User: An exposed phenylalanine sits among aliphatic and polar side chains on the strands of my target, a DUF3887 domain-containing protein from Synechococcus elongatus.

The target sequence is: MQTNTGQFRLRLLFNQQEQVVGYDLPDFVEPPEAVARNFVQALPKNQSLKARALLSPLLKTELFPQQVEQRWTTLQQRTGPFQQIVNVRNAGTEAGITLLLVEVRFRNADDSLFISLDGDNRITNVDFPENPRPN

My starting nanobody is: QVQLQESGGGLVQAGGSLRLSCAASGSISSIFLRGWYRQAPGKQRELVAAIFKSGGALYANSVKGRFTISRDNAANTVYLQMNSLKPEDTAVYYCNVNEIENYRLTPGYWGQGTQVTVSS

In silico complex, binder last:
Amino acid sequence: MQTNTGQFRLRLLFNQQEQVVGYDLPDFVEPPEAVARNFVQALPKNQSLKARALLSPLLKTELFPQQVEQRWTTLQQRTGPFQQIVNVRNAGTEAGITLLLVEVRFRNADDSLFISLDGDNRITNVDFPENPRPN
Amino acid sequence: QVQLQESGGGLVQAGGSLRLSCAASGSISSIFLRGWYRQAPGKQRELVAAIFKSGGALYANSVKGRFTISRDNAANTVYLQMNSLKPEDTAVYYCNVNEIENYRLTPGYWGQGTQVTVSS
Repeated sequence: MQTNTGQFRLRLLFNQQEQVVGYDLPDFVEPPEAVARNFVQALPKNQSLKARALLSPLLKTELFPQQVEQRWTTLQQRTGPFQQIVNVRNAGTEAGITLLLVEVRFRNADDSLFISLDGDNRITNVDFPENPRPN
Repeated sequence: QVQLQESGGGLVQAGGSLRLSCAASGSISSIFLRGWYRQAPGKQRELVAAIFKSGGALYANSVKGRFTISRDNAANTVYLQMNSLKPEDTAVYYCNVNEIENYRLTPGYWGQGTQVTVSS
């Protein structure tokens, strides 16, 4: 039985006597939709560590948890508080980037966050809406 | 519909620098991702650098710290500043633009390519 929480792949390393001498354990692989949903769900819960854990290594150094929280707070000054995630759309993969559109309902507006994933399904870019649509 | 014009390639000695330009015309409001790719003889095309609509940048590990992608919004142009060039950087460099239409990333538009040759 395979769950929707993710997949995981183990690579074994062998010596010349075909004995296991080590392993390479890639990061746990979740479906793109789950990665995007989990990231956005962590924002209203002030779970910056959970949100940061979903970022690519490069984005971790450039998008500190304080910057994510600040942009989220700034958005809500225009939209009112977060109410729910309405939909998560997979917009497809081009040029090694998978784009997820996370539609969010706020008290006074609806709009989408654009979550871009790299080839390892780690978040490599987040676009916050600039002109939220009043609801 | 987006049209792309690349420039700035050429021959340069190892350790040198080049700056590639990719001017885009047409409807820019739909552009989500602009990038540079390269293809060396006998190899597959690989991403070099990309810049998102928000201004965030992404780099291949092989060029990180040496190459910088940037943009000029007024000129609808994206640049690739390539410093500390190595013979391994020799390739045809392509500009690519991906759009979002009806909530989907499109395959986008490609330039014709510009040759970069780095001699030892």

How do they meet, numbering each chain sequentially?

Advisor: The structures and binding effects are all predictions, not measurements, and may be mistaken. That phenylalanine, target Phe114, forms a hydrophobic patch with Leu99 under binder Phe32 and Ile100. The binder's CDR2 reaches target Asn125 and Asp127, while CDR3 lies along target Arg89, Ala91 and Glu94. Each trial is compared with the baseline, the best design so far.

User: Does the S54Y variant bind better or worse?

Advisor: Better, by prediction, and it becomes the baseline. In CDR2, Ser54 hydrogen-bonds to target Asn125 and Asp127. Tyrosine gives up those side-chain bonds, keeps a backbone bond to Asp127, and spreads over target Phe114 and Asp127 through Glu130. The binder shifts, and its Lys53 and Gly56 add backbone bonds to target Asp127. Both the broader cover and the new bonds plausibly help.

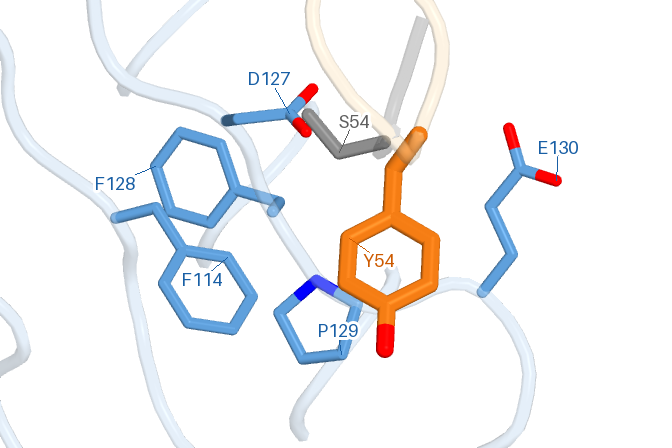
S54Y beside target Phe114 and Asp127 through Glu130, with the old binder laid onto the new pose, the old side chain gray, the new orange and target residues blue. Here and below, any dashes link polar atoms that lie close in one sampled model; a bond that most other predictions lack is treated as absent in the text.

User: Could Y54N with Y103F boost binding?

Advisor: No, predicted binding stays level, so the baseline stands. Binder Asn54 trades ring packing for hydrogen bonds to target Asn125 and the Val126 backbone, and the pose shifts. In CDR3, Phe103 keeps tyrosine's contact with target Leu101 but loses Arg89. Gains and losses may cancel.

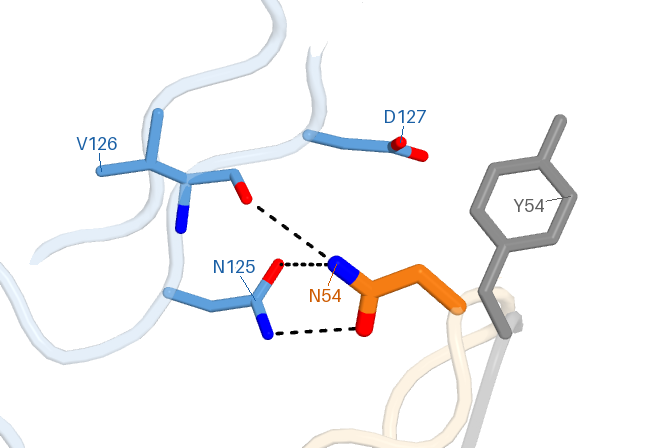
Y54N near target Asn125, Val126 and Asp127, with the old binder overlaid on the new pose.

User: How would you categorise K53R with Y59G?

Advisor: As strongly affinity-reducing in the model. Binder Arg53 replaces lysine's backbone bond to target Asp127 with a salt bridge and rests against Phe114, while binder Tyr54 loses its Phe114 contact and backbone bond. Binder position 59 only grazes target Leu58 either way. This trial cannot apportion the loss between the replacements.

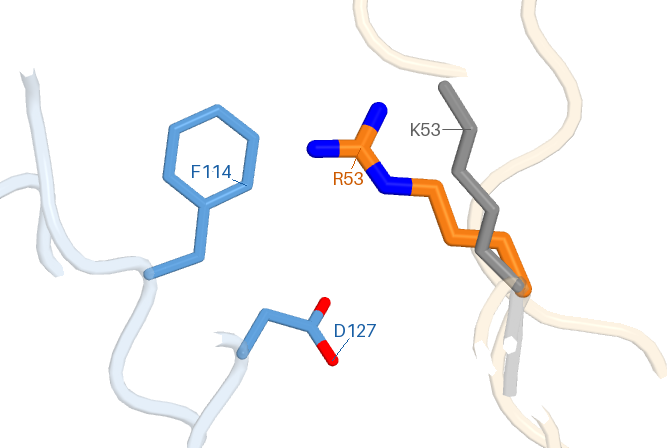
K53R near target Phe114 and Asp127, with the old binder overlaid on the new pose.

User: Does K53R alone make the binder stick better?

Advisor: No, it makes predicted binding far worse. Binder Arg53 again meets target Phe114, and binder Tyr54 again loses it, this time with no salt bridge. The two large neighbours may compete for the same surface.

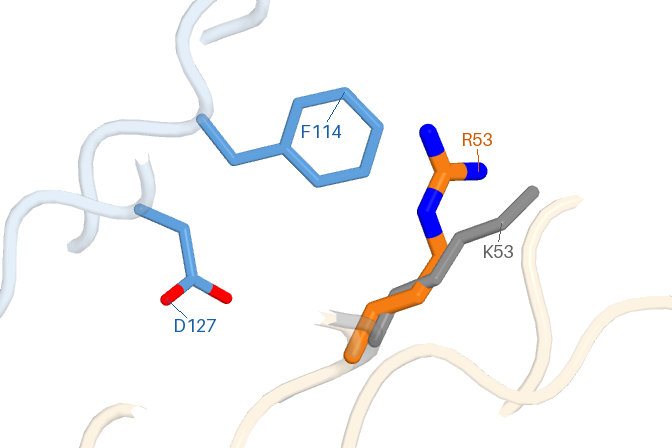
K53R beside target Phe114 and Asp127.

User: Could F52I with Y54F weaken the interaction?

Advisor: Yes, it is predicted to weaken it greatly. In CDR2, Ile52 keeps target Asn125 and Asp127 but lacks phenylalanine's reach to Leu99 and Ser116. Binder Phe54 touches only target Asp127. The loop seems to lose packing at both positions.

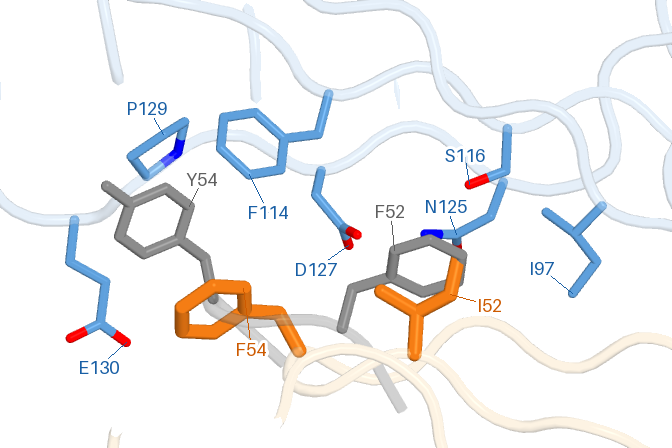
F52I and Y54F with target residues including Phe114, Ser116, Asn125 and Asp127.

User: I'm considering ordering Y103E. Is it better or worse than the baseline?

Advisor: Worse; computed binding drops. Binder Glu103 still touches target Arg89 and Leu101, as tyrosine does, and adds a salt bridge to Arg89. An exposed charge pair may not repay the cost of stripping water from a carboxylate beside leucine.

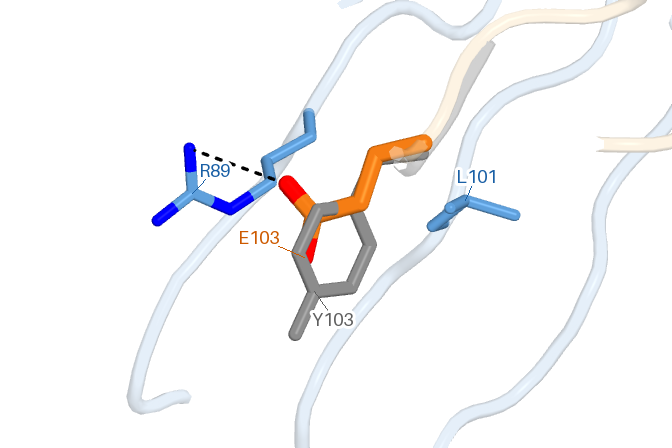
Y103E beside target Arg89 and Leu101.

User: Could Y54R with P107L strengthen binding?

Advisor: No, a large reduction is expected. In the baseline, binder Tyr54 covers the surface around target Phe114, and Pro107 in CDR3 just brushes target Glu94. The variant cannot be placed reliably, so contacts cannot explain the loss.

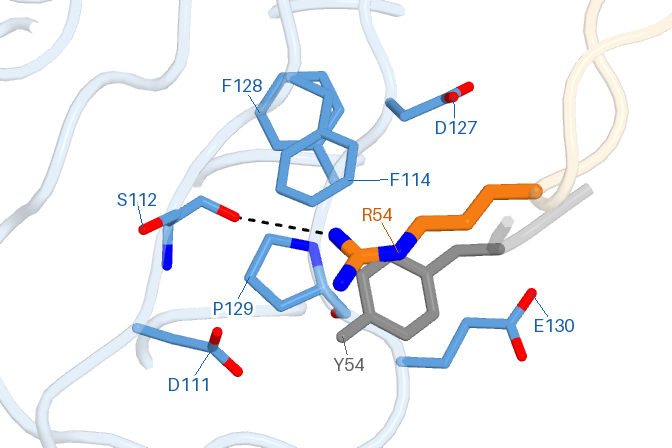
Y54R with target residues including Phe114, Asp127 and Glu130.

User: Is F32Y with Y54W enhancing, reducing or neutral?

Advisor: Affinity-reducing, as modelled. In CDR1, Tyr32 retains packing against target Leu99 and Phe114 and adds hydrogen bonds to Ser116 and Asp127. Binder Trp54 bonds to target Glu130 but leaves Phe128 and Pro129. Binder positions 53, 54 and 56 lose their backbone bonds to target Asp127, which may outweigh the additions.

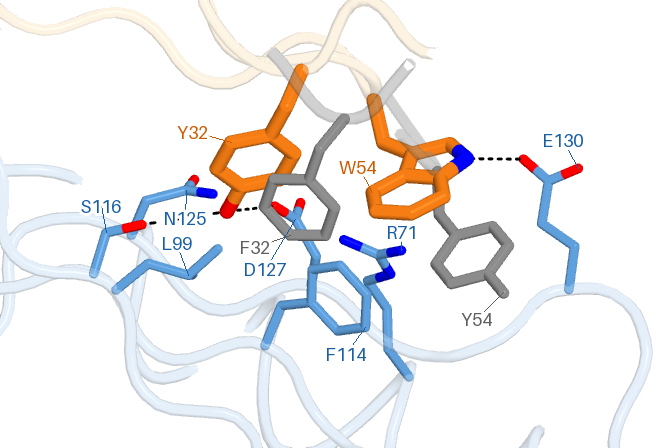
F32Y and Y54W with target residues including Leu99, Phe114, Ser116, Asp127 and Glu130.

User: Does Y54F by itself improve the grip?

Advisor: No, predicted binding is worse. Binder Phe54 keeps target Phe114, Asp127 and Glu130, but loses Phe128, Pro129 and the backbone bond. Tyrosine's hydroxyl has no evident hydrogen-bond partner on the target, so it may matter through how the ring sits.

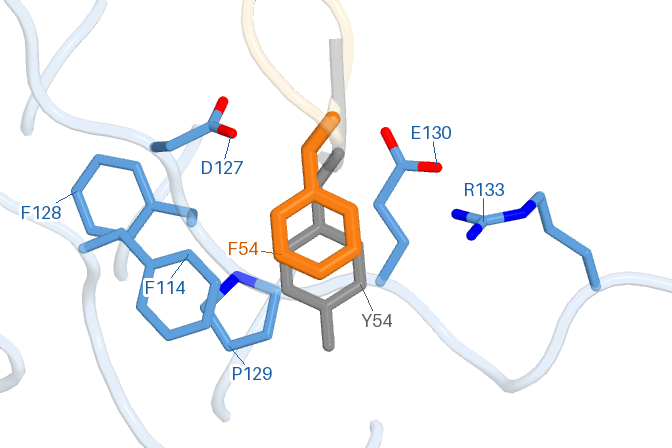
Y54F with target residues including Phe114 and Asp127 through Glu130.

User: Could S30N weaken the interaction?

Advisor: Unlikely; it is expected to stay similar. Neither serine nor asparagine at this CDR1 position makes lasting contact with the target. The baseline still carries only S54Y.

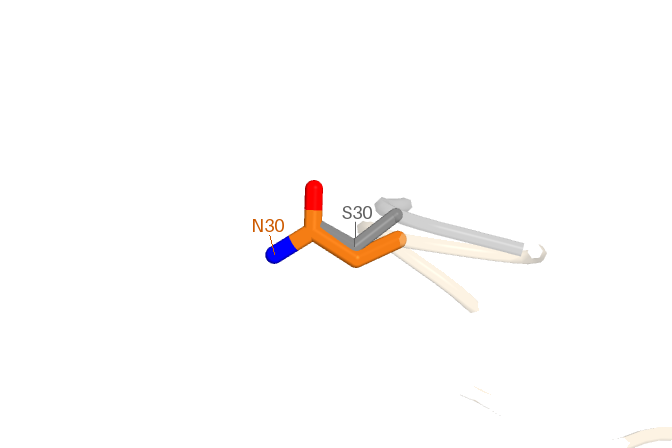
S30N, with no target residue close enough to draw.

User: Does F52Y with Y54N bind better or worse?

Advisor: Neither, the prediction is about the same, and the pair is not kept. Binder Tyr52 retains target Ser116 and Asn125, leaves Leu99 and Asp127, and hydrogen-bonds to Thr124. Binder Asn54 again bonds to target Asn125 and the Val126 backbone in a shifted pose. Polar contacts apparently offset the lost packing.

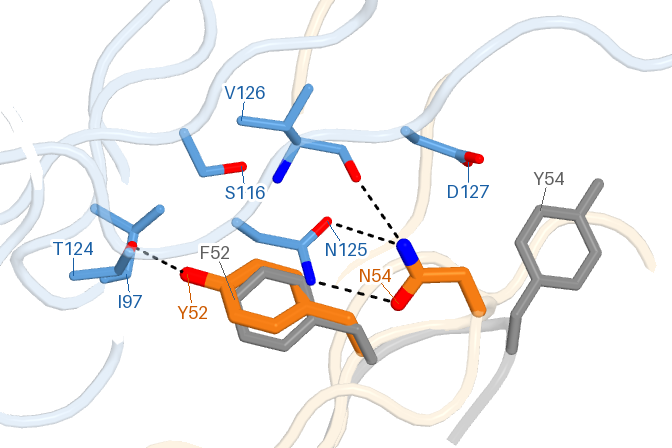
F52Y and Y54N near target Ser116 and Thr124 through Asp127, with the old binder overlaid on the new pose.

User: Could F52N with T106A boost binding?

Advisor: No, predicted binding falls sharply, and no dependable pose emerges. Baseline Phe52 lies against target Leu99, Ser116, Asn125 and Asp127, whereas Thr106 in CDR3 hardly reaches target Glu94. Losing the ring is a plausible cause, but a change in CDR3 shape could also contribute.

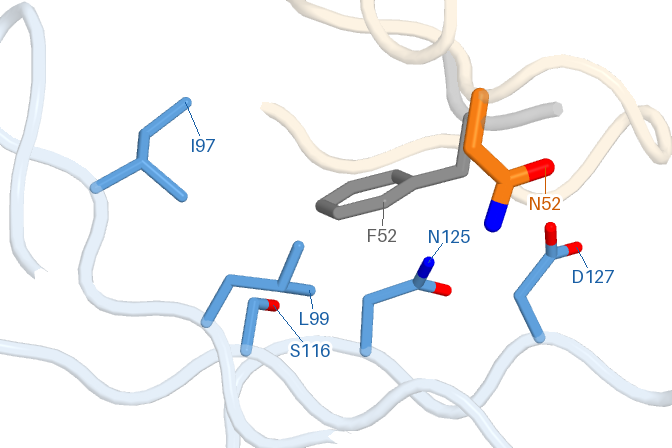
F52N near target Ile97, Leu99, Ser116, Asn125 and Asp127, with the variant laid onto the earlier pose.

User: Which category does L33Y fall into?

Advisor: Affinity-reducing, by prediction. In CDR1, Tyr33 keeps leucine's contact with target Ile97 and adds a hydrogen bond to the Glu94 backbone. However, CDR2 loses some contacts with target Asp127 and Phe114, suggesting that the larger ring unsettles the neighbouring loop.

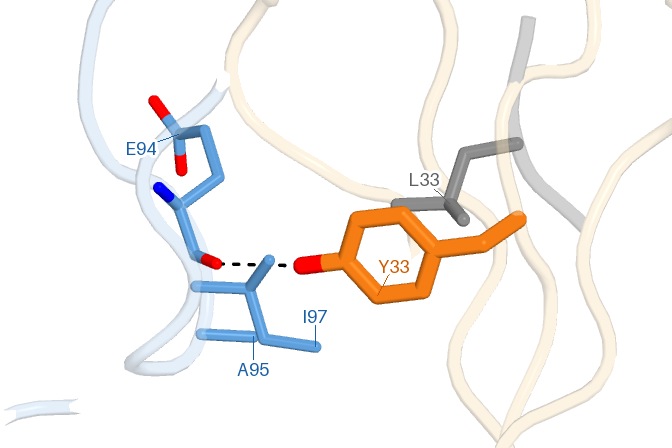
L33Y beside target Glu94, Ala95 and Ile97.

User: Does K53R with Y54N make the binder stick better?

Advisor: Yes, it improves predicted binding, and the pair becomes the baseline. Binder Arg53 exchanges lysine's backbone bond for a salt bridge to target Asp127 and packing against Phe114. Binder Asn54 gives up tyrosine's broad cover and bonds to target Asn125 and the Val126 backbone. As the pose shifts, binder Phe52 gains target Ile97 and Thr124.

Arginine fares badly beside Tyr54, so the smaller asparagine probably leaves it room while supplying bonds of its own. The salt bridge alone seems insufficient, since it also forms in the K53R and Y59G trial.

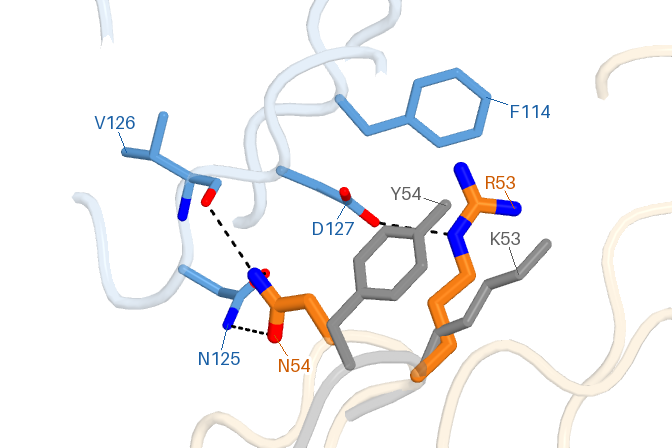
K53R and Y54N near target Phe114 and Asn125 through Asp127, with the old binder overlaid on the new pose.

User: Could T106P weaken the interaction?

Advisor: Yes, severely, according to the prediction. Binder position 106 only skims target Glu94 before and after, but the pose moves: binder Leu33 and Phe52 lose target Ile97, and framework Tyr37 loses target Ala95. Proline's restricted backbone may reshape CDR3 and tilt the binder.

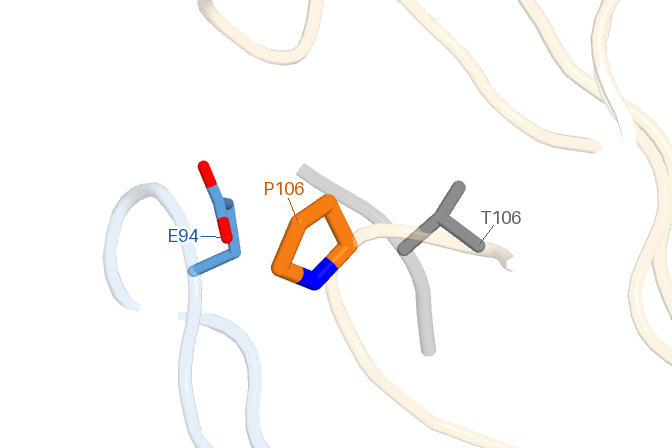
T106P near target Glu94, with the old binder overlaid on the new pose.

User: Would G108P bind better or worse than the baseline?

Advisor: Neither; computed binding is about the same, so it is not carried forward. In CDR3, Gly108 has no stable target contact, and proline only brushes target Glu94. Other contacts reshuffle, with binder Phe32 gaining target Ile97 and losing Phe114, apparently to little net effect.

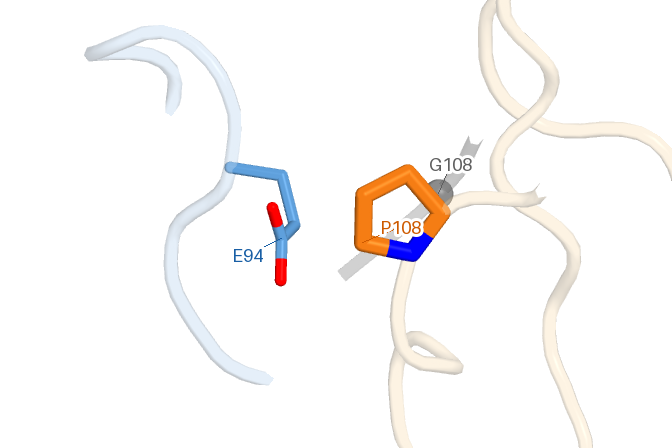
G108P beside target Glu94.

User: Which design is best overall, and what does this target want?

Advisor: The best carries K53R and S54N relative to the start, and is predicted to bind far better than the starting nanobody.

Its sequence is: QVQLQESGGGLVQAGGSLRLSCAASGSISSIFLRGWYRQAPGKQRELVAAIFRNGGALYANSVKGRFTISRDNAANTVYLQMNSLKPEDTAVYYCNVNEIENYRLTPGYWGQGTQVTVSS

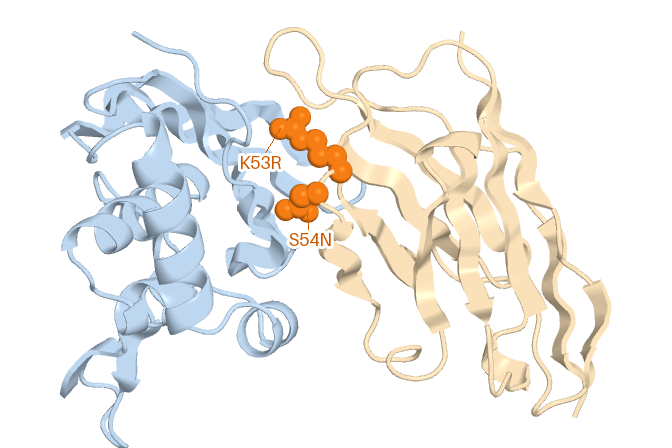
The whole final complex, with the target pale blue, the binder pale orange and the K53R and S54N side chains as orange spheres.

The predictions favor a hydrophobic centre with a closely fitted polar edge. At the centre, binder Phe32 and Ile100 cover target Leu99 and Phe114, while binder Leu33 and an aromatic residue at 52, here phenylalanine, meet target Ile97. In CDR3, Tyr103 lies against target Arg89 and Leu101, and Leu105 pairs its backbone with that of target Ala91. Framework Tyr37 holds target Ala95.

At the edge, they favor choosing binder positions 53 and 54 together: a long, positive arginine for target Asp127 and Phe114, beside a small, hydrogen-bonding asparagine for target Asn125 and Val126.

In the binder, they disfavor Arg53 next to Tyr54, tyrosine at 33, glutamate at 103 and proline at 106. Removing the ring at 52 also looks risky, though it is only tried alongside other replacements. An added hydrogen bond or salt bridge is not expected to help when it costs the surrounding fit.